The target is a type II toxin-antitoxin system RelE family toxin from Burkholderiales, and the binder is a nanobody.

Target sequence: MTNQALKACKTLDAKQYRQVVSAILGLLTNPEPHDSQLMRGASRGERRLDVGEYRVIYAIAGETVEILVVGKRNGDEVYKIWERMS
Starting binder sequence: EVQLVESGGGLVQPGGSLRLSCAASGRTGYILVMGWFRQAPGQEREFVALIGLYRGETDYSDSAKGRFTISRDNAKNTVYLQMNSLKPEDTGVYFCAAVFSLPVLQVYWGQGTQVTVSS

Predicted starting complex, target first:
């Protein structure tokens, strides 16, 4: 599912896109911002970050960050997507 | 195999201009966003500007607004930072950053280019 996050970002409106993209880039300077949380059941230390109505699931990989899932914060949709990738 | 290569740094007098370039090479796939950060000695890296390569959305830090312009050339996977009215406070190492789609959606830094604003 290498392209799930990319496809989700392409569906965002301009404001949501700026918010999500700015948050993703911000992870380079602070990969564990105060409002991020460790994912339950994470085997690789995956974290989640909420950005407006969206949730970003990512992993810290050395000096870079891998963006695994981007989706709306409704129910457990993002969690289920992440579980299918694990 | 994927690289970001910055260029265009140098020594410039206060009030001068520089144009930085950042070229993405390798098997990047789709580039979601590119941007610039900077780091002065003894300081943390700070955001300067970004451009979304799908829709061309831009954002700037307060210190960059009105003086710096980010632009892109999608055919070359290259972004530019035009820096005008440079001040000594702008001195630092300028890093390109990008989010690429391959092999997964991932964030990368370049090596940095030195910008020095001094009389």

Every structure, contact and outcome below comes from a structure prediction model; nothing here has been measured in an assay. Residues are numbered sequentially along each chain. "The parent" is the best design so far, and each round changes it.

## Round 1: E57D

Glu57 sits in the binder's CDR2 and packs against the target's Tyr17 and Arg18. The mutation keeps the negative charge but shortens the side chain. After E57D, how well does this binder bind?

Prediction: probably about as well as before, so the parent stays. Asp57 still rests on Tyr17 and Arg18. With charge and contacts both kept, a small change in length probably matters little.

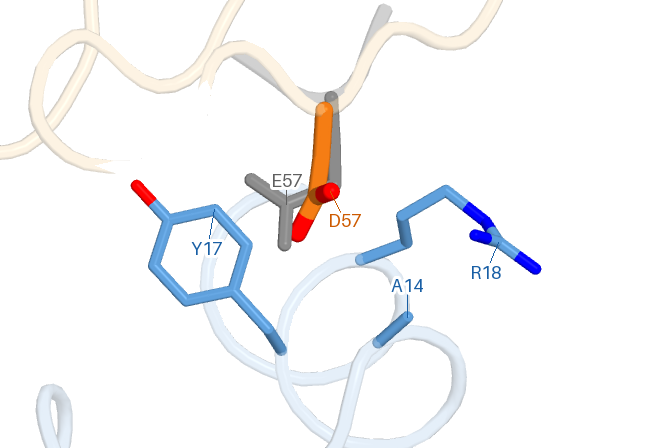
Close-up of E57D, old side chain gray and new one orange, with the target's Ala14, Tyr17 and Arg18 in blue. Each close-up shows one of several predicted models, with close polar atoms joined by dashes; some don't hold up in repeat predictions, and the text doesn't count them.

## Round 2: L32D and L50T

Two mutations arrive together. Leu32, in CDR1, packs on the target's Cys9, Tyr17 and Val21, and its backbone hydrogen-bonds to Tyr17. Leu50, in CDR2, packs on Ser22 and Leu25. Quick question: does the pair make the binder bind the target better?

Prediction: no, it binds worse, and the parent stays. The model can't place this variant reliably, so there are no new contacts to read. Both changes put polar groups against a greasy surface, a likely reason, but the pair can't show which one does the harm.

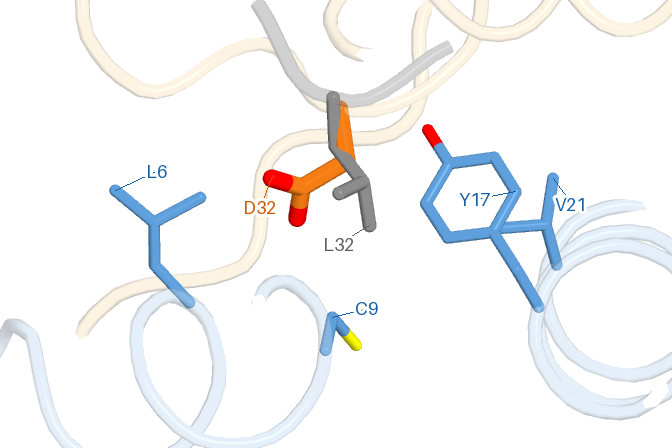
Close-up of L32D, laid onto the earlier design's pose, with the target's Leu6, Cys9, Tyr17 and Val21.

## Round 3: V104I

Val104, in CDR3, packs on the target's Glu66. The mutation adds one carbon to a greasy side chain. Does V104I do anything to binding at all?

Prediction: yes, it strengthens it, and V104I is carried forward into a new parent. Ile104 now reaches Met1 and Leu68 as well as Glu66, and the binder's Val107 gains a contact with Ile67. The extra greasy surface probably helps.

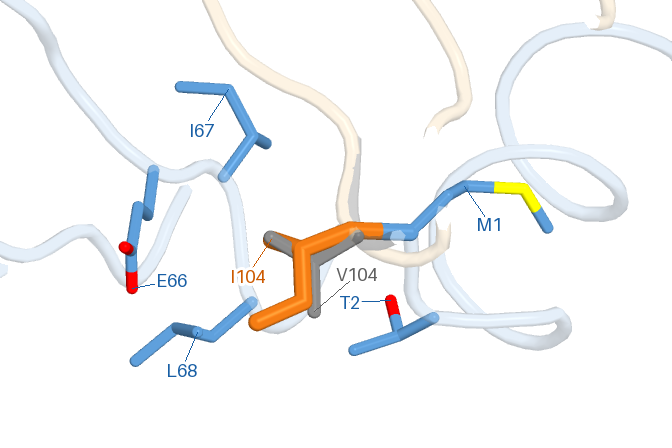
Close-up of V104I, with the target's Met1, Thr2, Glu66, Ile67 and Leu68.

## Round 4: L32W

Leu32 still packs on the target's Cys9, Tyr17 and Val21. This time it becomes a large aromatic residue. Should the L32W variant be considered a downgrade from the parent?

Prediction: yes, a large downgrade, and the parent stays. Again the model settles on no trustworthy pose, so the new contacts are unknown. Tryptophan is greasy enough, so its bulk is the likelier problem.

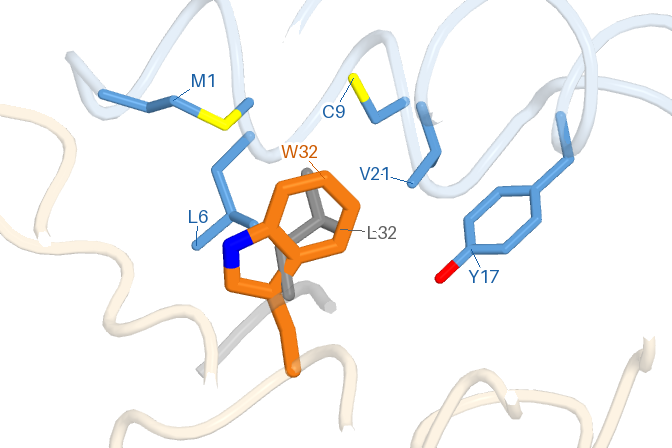
Close-up of L32W, with the target's Met1, Leu6, Cys9, Tyr17 and Val21.

## Round 5: A98V

Ala98, in CDR3, only grazes the target's Leu25. If you have time, could you check whether A98V gives the target a stronger partner than the parent?

Prediction: no, an equivalent one, and the parent stays. Val98 has no lasting contact with the target. Leu32, Val33 and Leu50 each lose one contact, with Tyr17, Leu25 and Val21 respectively, yet the predicted ranking hardly moves. The contacts don't explain why.

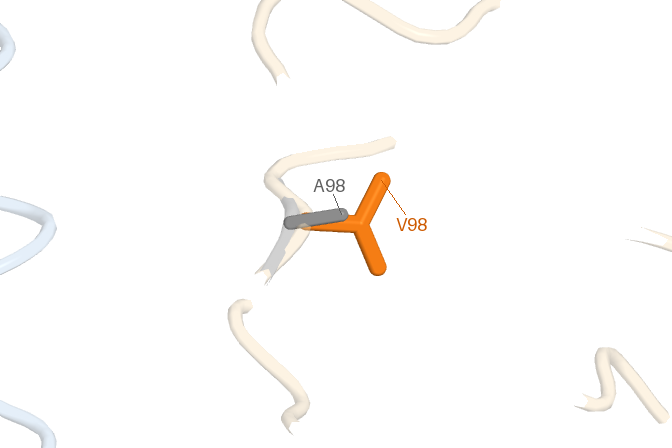
Close-up of A98V, where no target residue is near enough to be drawn.

## Round 6: L105T

Leu105, in CDR3, packs on the target's Ala5, Leu6 and Ile67, and shares a backbone-to-backbone hydrogen bond with Ile67. After L105T, how well does this binder bind?

Prediction: probably much less well than before, so the parent stays. No dependable pose comes out of the model. Threonine is smaller and more polar than leucine, which probably suits this greasy pocket of contacts poorly.

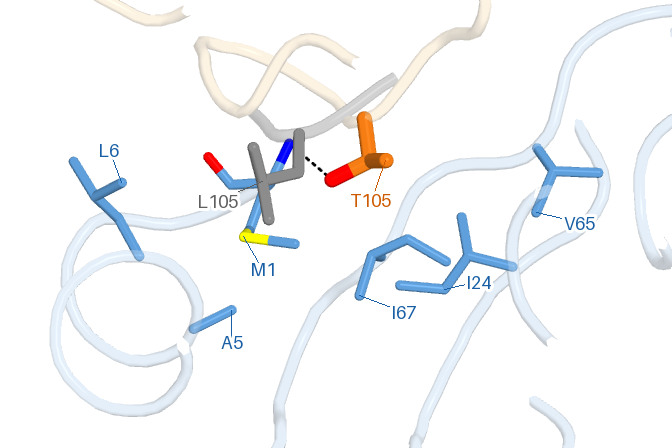
Close-up of L105T, with the target's Met1, Ala5, Leu6, Ile24, Val65 and Ile67.

## Round 7: E57D and V107A

E57D returns, now with a CDR3 partner. In this parent Glu57 packs on the target's Tyr17. Val107 packs on Leu25, Leu28, Val65 and Ile67, and its backbone hydrogen-bonds to Thr64 and Val65. Quick question: do the two mutations together make the binder bind better?

Prediction: yes, binding goes up by a wide margin, and both are carried forward. Asp57 packs on Arg18. Ala107 keeps only Leu28 and the backbone bond with Val65, while its neighbors Gln106 and Tyr108 pick up contacts with Thr64. Perhaps the smaller side chain lets those neighbors settle. E57D alone was neutral in the starting design, but V107A hasn't been tried alone, so the credit stays shared.

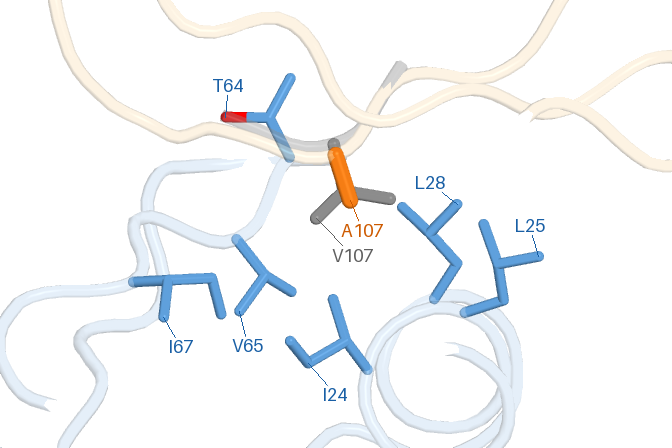
Close-up of V107A, with the target's Ile24, Leu25, Leu28, Thr64, Val65 and Ile67.

## Round 8: L105I

Leu105 holds the same contacts as before: Ala5, Leu6 and Ile67 on the target. Isoleucine has the same number of carbons, branched differently. Does L105I do anything to binding at all?

Prediction: yes, it weakens it, and the parent stays. Ile105 keeps every one of those contacts, so its own position doesn't explain the drop. Elsewhere, Leu32 loses Tyr17, Leu50 loses Val21 and Tyr108 loses Thr64, while Val99 and Ser101 gain contacts. Side-chain shape may matter here.

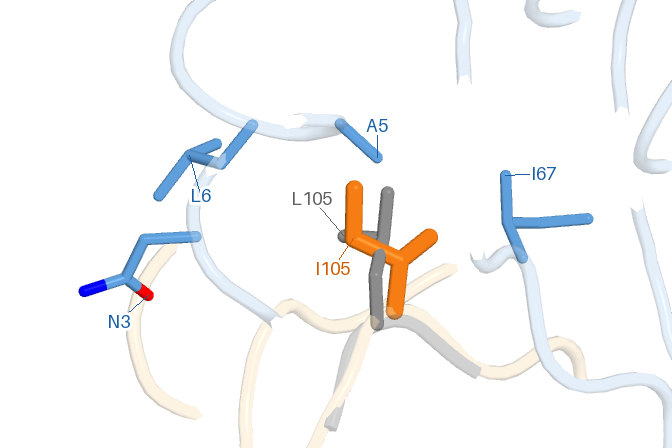
Close-up of L105I, with the target's Asn3, Ala5, Leu6 and Ile67.

## Round 9: G52L

Gly52, in CDR2, has no side chain and just brushes the target's Tyr17. Should the G52L variant be considered a downgrade from the parent?

Prediction: yes, a large downgrade, and the parent stays. Leu52 does pack on Tyr17, but Leu32 loses Val21, Val33 loses Leu25 and Phe37 loses Thr29. The added bulk probably costs more than its new contact brings.

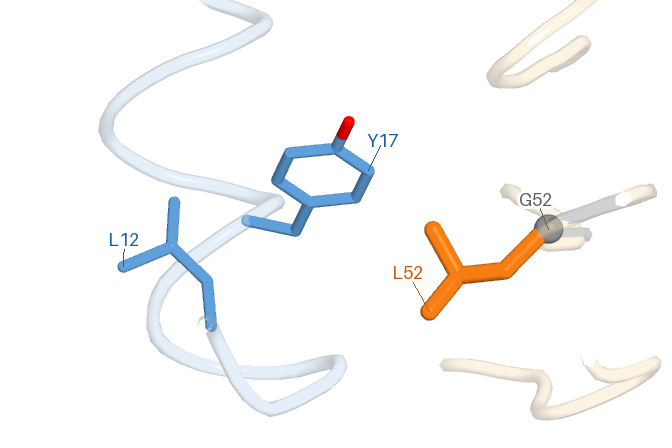
Close-up of G52L, the old binder laid onto the new pose, with the target's Leu12 and Tyr17.

## Round 10: L32D

This mutation appeared earlier beside L50T; now it stands alone. Leu32 packs on the target's Cys9, Tyr17 and Val21. Could you check whether L32D gives the target a stronger partner than the parent?

Prediction: no, a much weaker one, and the parent stays. The model offers no pose worth reading. A negative charge probably sits badly among these mostly greasy neighbors, and here L50T can't share the blame.

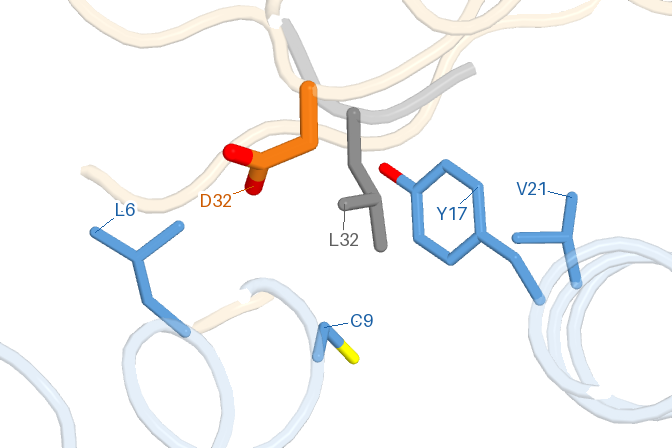
Close-up of L32D on its own, with the target's Leu6, Cys9, Tyr17 and Val21.

## Round 11: A97I

Ala97, in CDR3, lies at the edge of contact with the target's Leu25 and Leu28. After A97I, how well does this binder bind?

Prediction: probably far less well than before, so the parent stays. Ile97 packs on Leu25, but Leu32 loses its backbone hydrogen bond to Tyr17 and its contact with Val21, and Val33 loses Leu25. Phe47 and Leu50 gain contacts with Arg18, and Leu50 also with Tyr17. The larger side chain probably disturbs the fit around it.

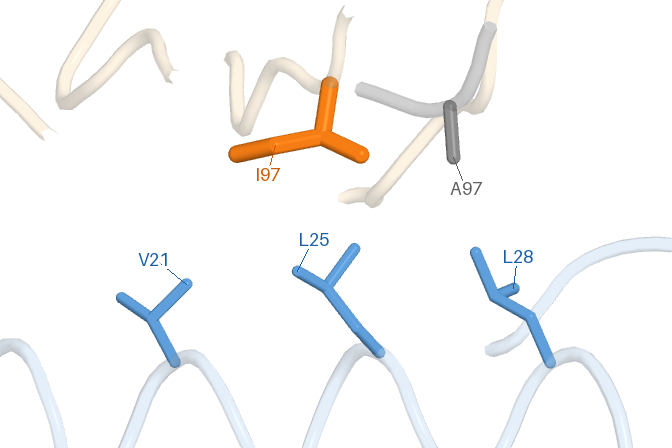
Close-up of A97I, with the target's Val21, Leu25 and Leu28.

## Round 12: V99F

Val99, in CDR3, makes only marginal contact with the target's Ile24 and Leu25. Quick question: does V99F make the binder bind the target better?

Prediction: no, it binds much worse, and the parent stays. Phe99 packs on Val21 and Ile24, yet Asp57 loses Arg18, Leu105 loses Leu6 and Gln106 loses its hydrogen bond to Thr64. A bulky ring is probably too large for this spot.

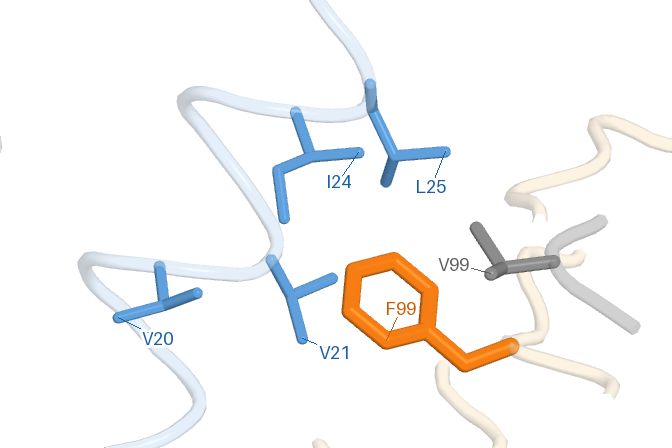
Close-up of V99F, with the target's Val20, Val21, Ile24 and Leu25.

## Round 13: D57Q

Asp57 packs on the target's Arg18. The mutation removes the charge and lengthens the side chain. Does D57Q do anything to binding at all?

Prediction: not really, it's neutral, and the parent stays. The side chain of Gln57 hydrogen-bonds to the backbone of Ala14 and packs there, while the binder's Asp59 takes up Arg18. Leu50 loses Val21. The gains and losses may roughly cancel.

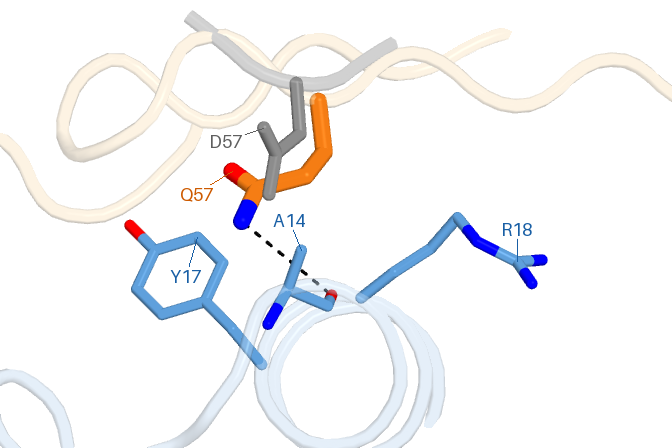
Close-up of D57Q, with the target's Ala14, Tyr17 and Arg18.

## Round 14: I104P

Ile104 packs on the target's Glu66 in this parent. Should the I104P variant be considered a downgrade?

Prediction: yes, a downgrade, and the parent stays. Pro104 touches both Glu66 and Leu68, and Val99 gains Ile24 and Leu25, but Gln106 loses its hydrogen bond to Thr64. Contacts alone don't settle the matter; proline's stiffness may not suit this loop.

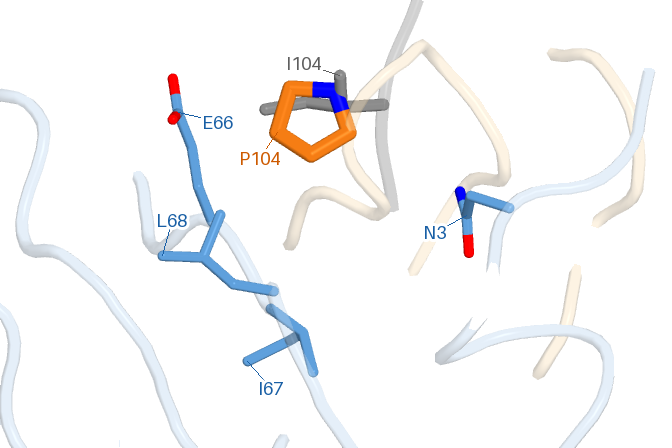
Close-up of I104P, with the target's Asn3, Glu66, Ile67 and Leu68.

## Round 15: D57I

Asp57, packed on the target's Arg18, now becomes a greasy, branched residue. Could you check whether D57I gives the target a stronger partner than the parent?

Prediction: yes, a stronger partner, and D57I is carried forward. Ile57 packs on Ala14, Tyr17 and Arg18, and Asp59 also reaches Arg18. A larger uncharged surface against Ala14 and Tyr17 probably helps.

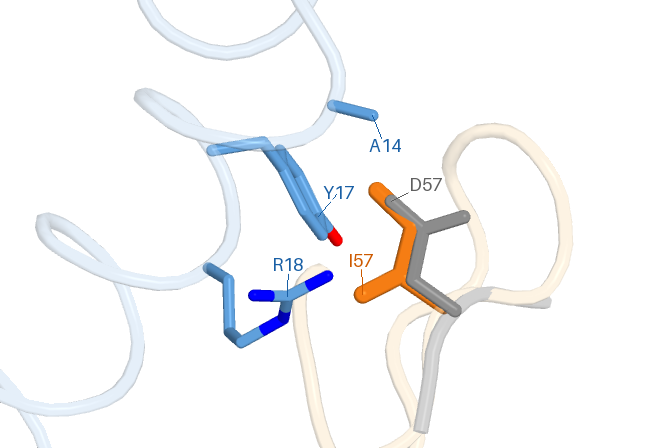
Close-up of D57I, with the target's Ala14, Tyr17 and Arg18.

## Round 16: L105I

The same swap is tried again in the new parent, where Leu105 still packs on the target's Ala5, Leu6 and Ile67. After L105I, how well does this binder bind?

Prediction: probably far less well than before, so the parent stays. Ile105 keeps its contacts and adds Thr2, but Leu32 loses both Tyr17 and Val21, and Tyr108 loses Thr64. As before, the local contacts don't explain the drop, and side-chain shape remains only a possible reason.

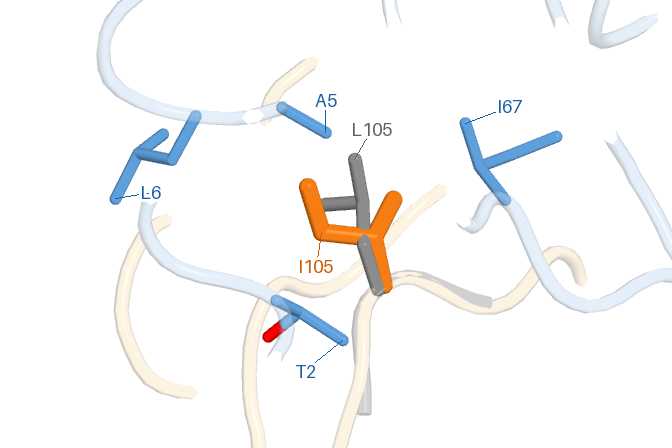
Close-up of L105I in the newer parent, with the target's Thr2, Ala5, Leu6 and Ile67.

## Round 17: R55N

In the starting design, the side chain of Arg55, in CDR2, hydrogen-bonds to the target's backbone at Lys10 and Leu12. In this parent it has no steady contact. Quick question: does R55N make the binder bind better?

Prediction: yes, binding goes up, and R55N is carried forward. Asn55 packs on Tyr17, and Val99 gains Leu25. Gln106 gives up Thr64, though Ala107's backbone now hydrogen-bonds there. A shorter, uncharged side chain probably settles more easily against Tyr17.

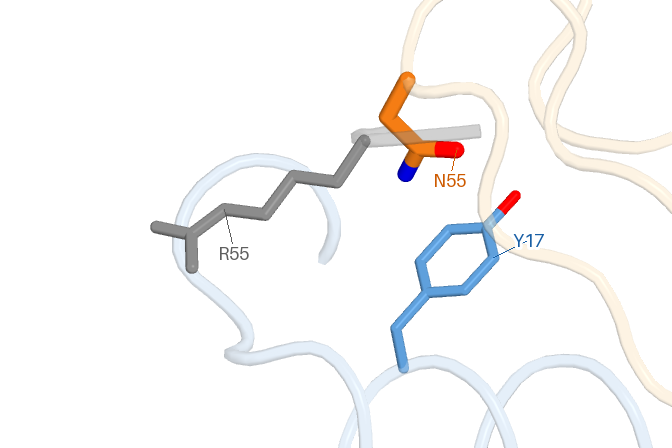
Close-up of R55N, with the target's Tyr17.

## Round 18: N55D

Asn55 packs on the target's Tyr17. Aspartate is almost the same size but negatively charged. Does N55D do anything to binding at all?

Prediction: yes, it weakens it greatly, and the parent stays. Asp55 hardly meets Tyr17. Since size barely changes, the new charge is the likely culprit.

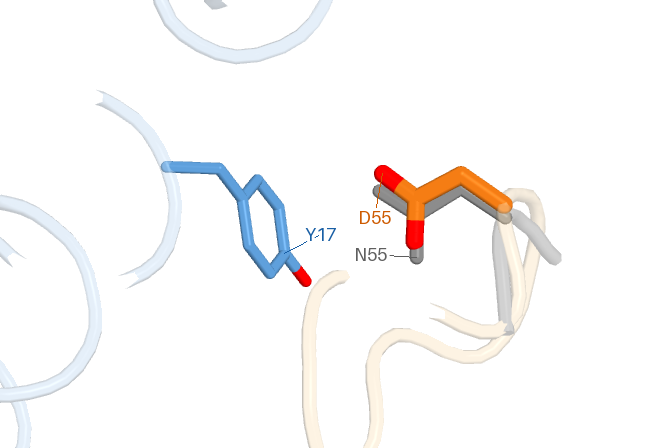
Close-up of N55D, with the target's Tyr17.

## The best design

The overall best is the design from Round 17. Against the start it carries V104I, V107A, R55N and, at position 57, isoleucine in place of glutamate. It is predicted to bind far better than the start.

Final binder sequence: EVQLVESGGGLVQPGGSLRLSCAASGRTGYILVMGWFRQAPGQEREFVALIGLYNGITDYSDSAKGRFTISRDNAKNTVYLQMNSLKPEDTGVYFCAAVFSLPILQAYWGQGTQVTVSS

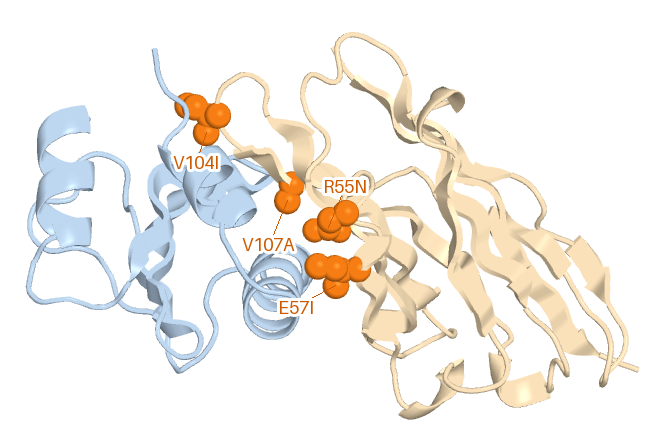
The whole final complex, target pale blue and binder pale orange, with the side chains that differ from the start as orange spheres.

## What this target wants from a binder

The predictions favor a greasy binder face against the target's helices, around Leu6, Cys9, Tyr17, Val21 and Leu25, plus a CDR3 that pairs with the strand from Thr64 to Ile67.

Leucine is favored at 32, where aspartate and tryptophan both fail, and at 105, where threonine and even isoleucine lose ground. Position 104 prefers isoleucine to valine or proline. Position 57 tolerates glutamate, aspartate or glutamine but does best with isoleucine. Position 55 favors small, neutral asparagine over arginine or aspartate. Alanine at 107 looks promising, though it was tested only alongside E57D. Leu50 probably wants to stay greasy, but its one change came with L32D.

What to avoid is charge at 32 or 55, and added bulk at 52, 97 or 99. In those last three places the larger residue gains contacts of its own and the design is still predicted to do much worse, so a new contact is worth little if it disturbs the ones around it.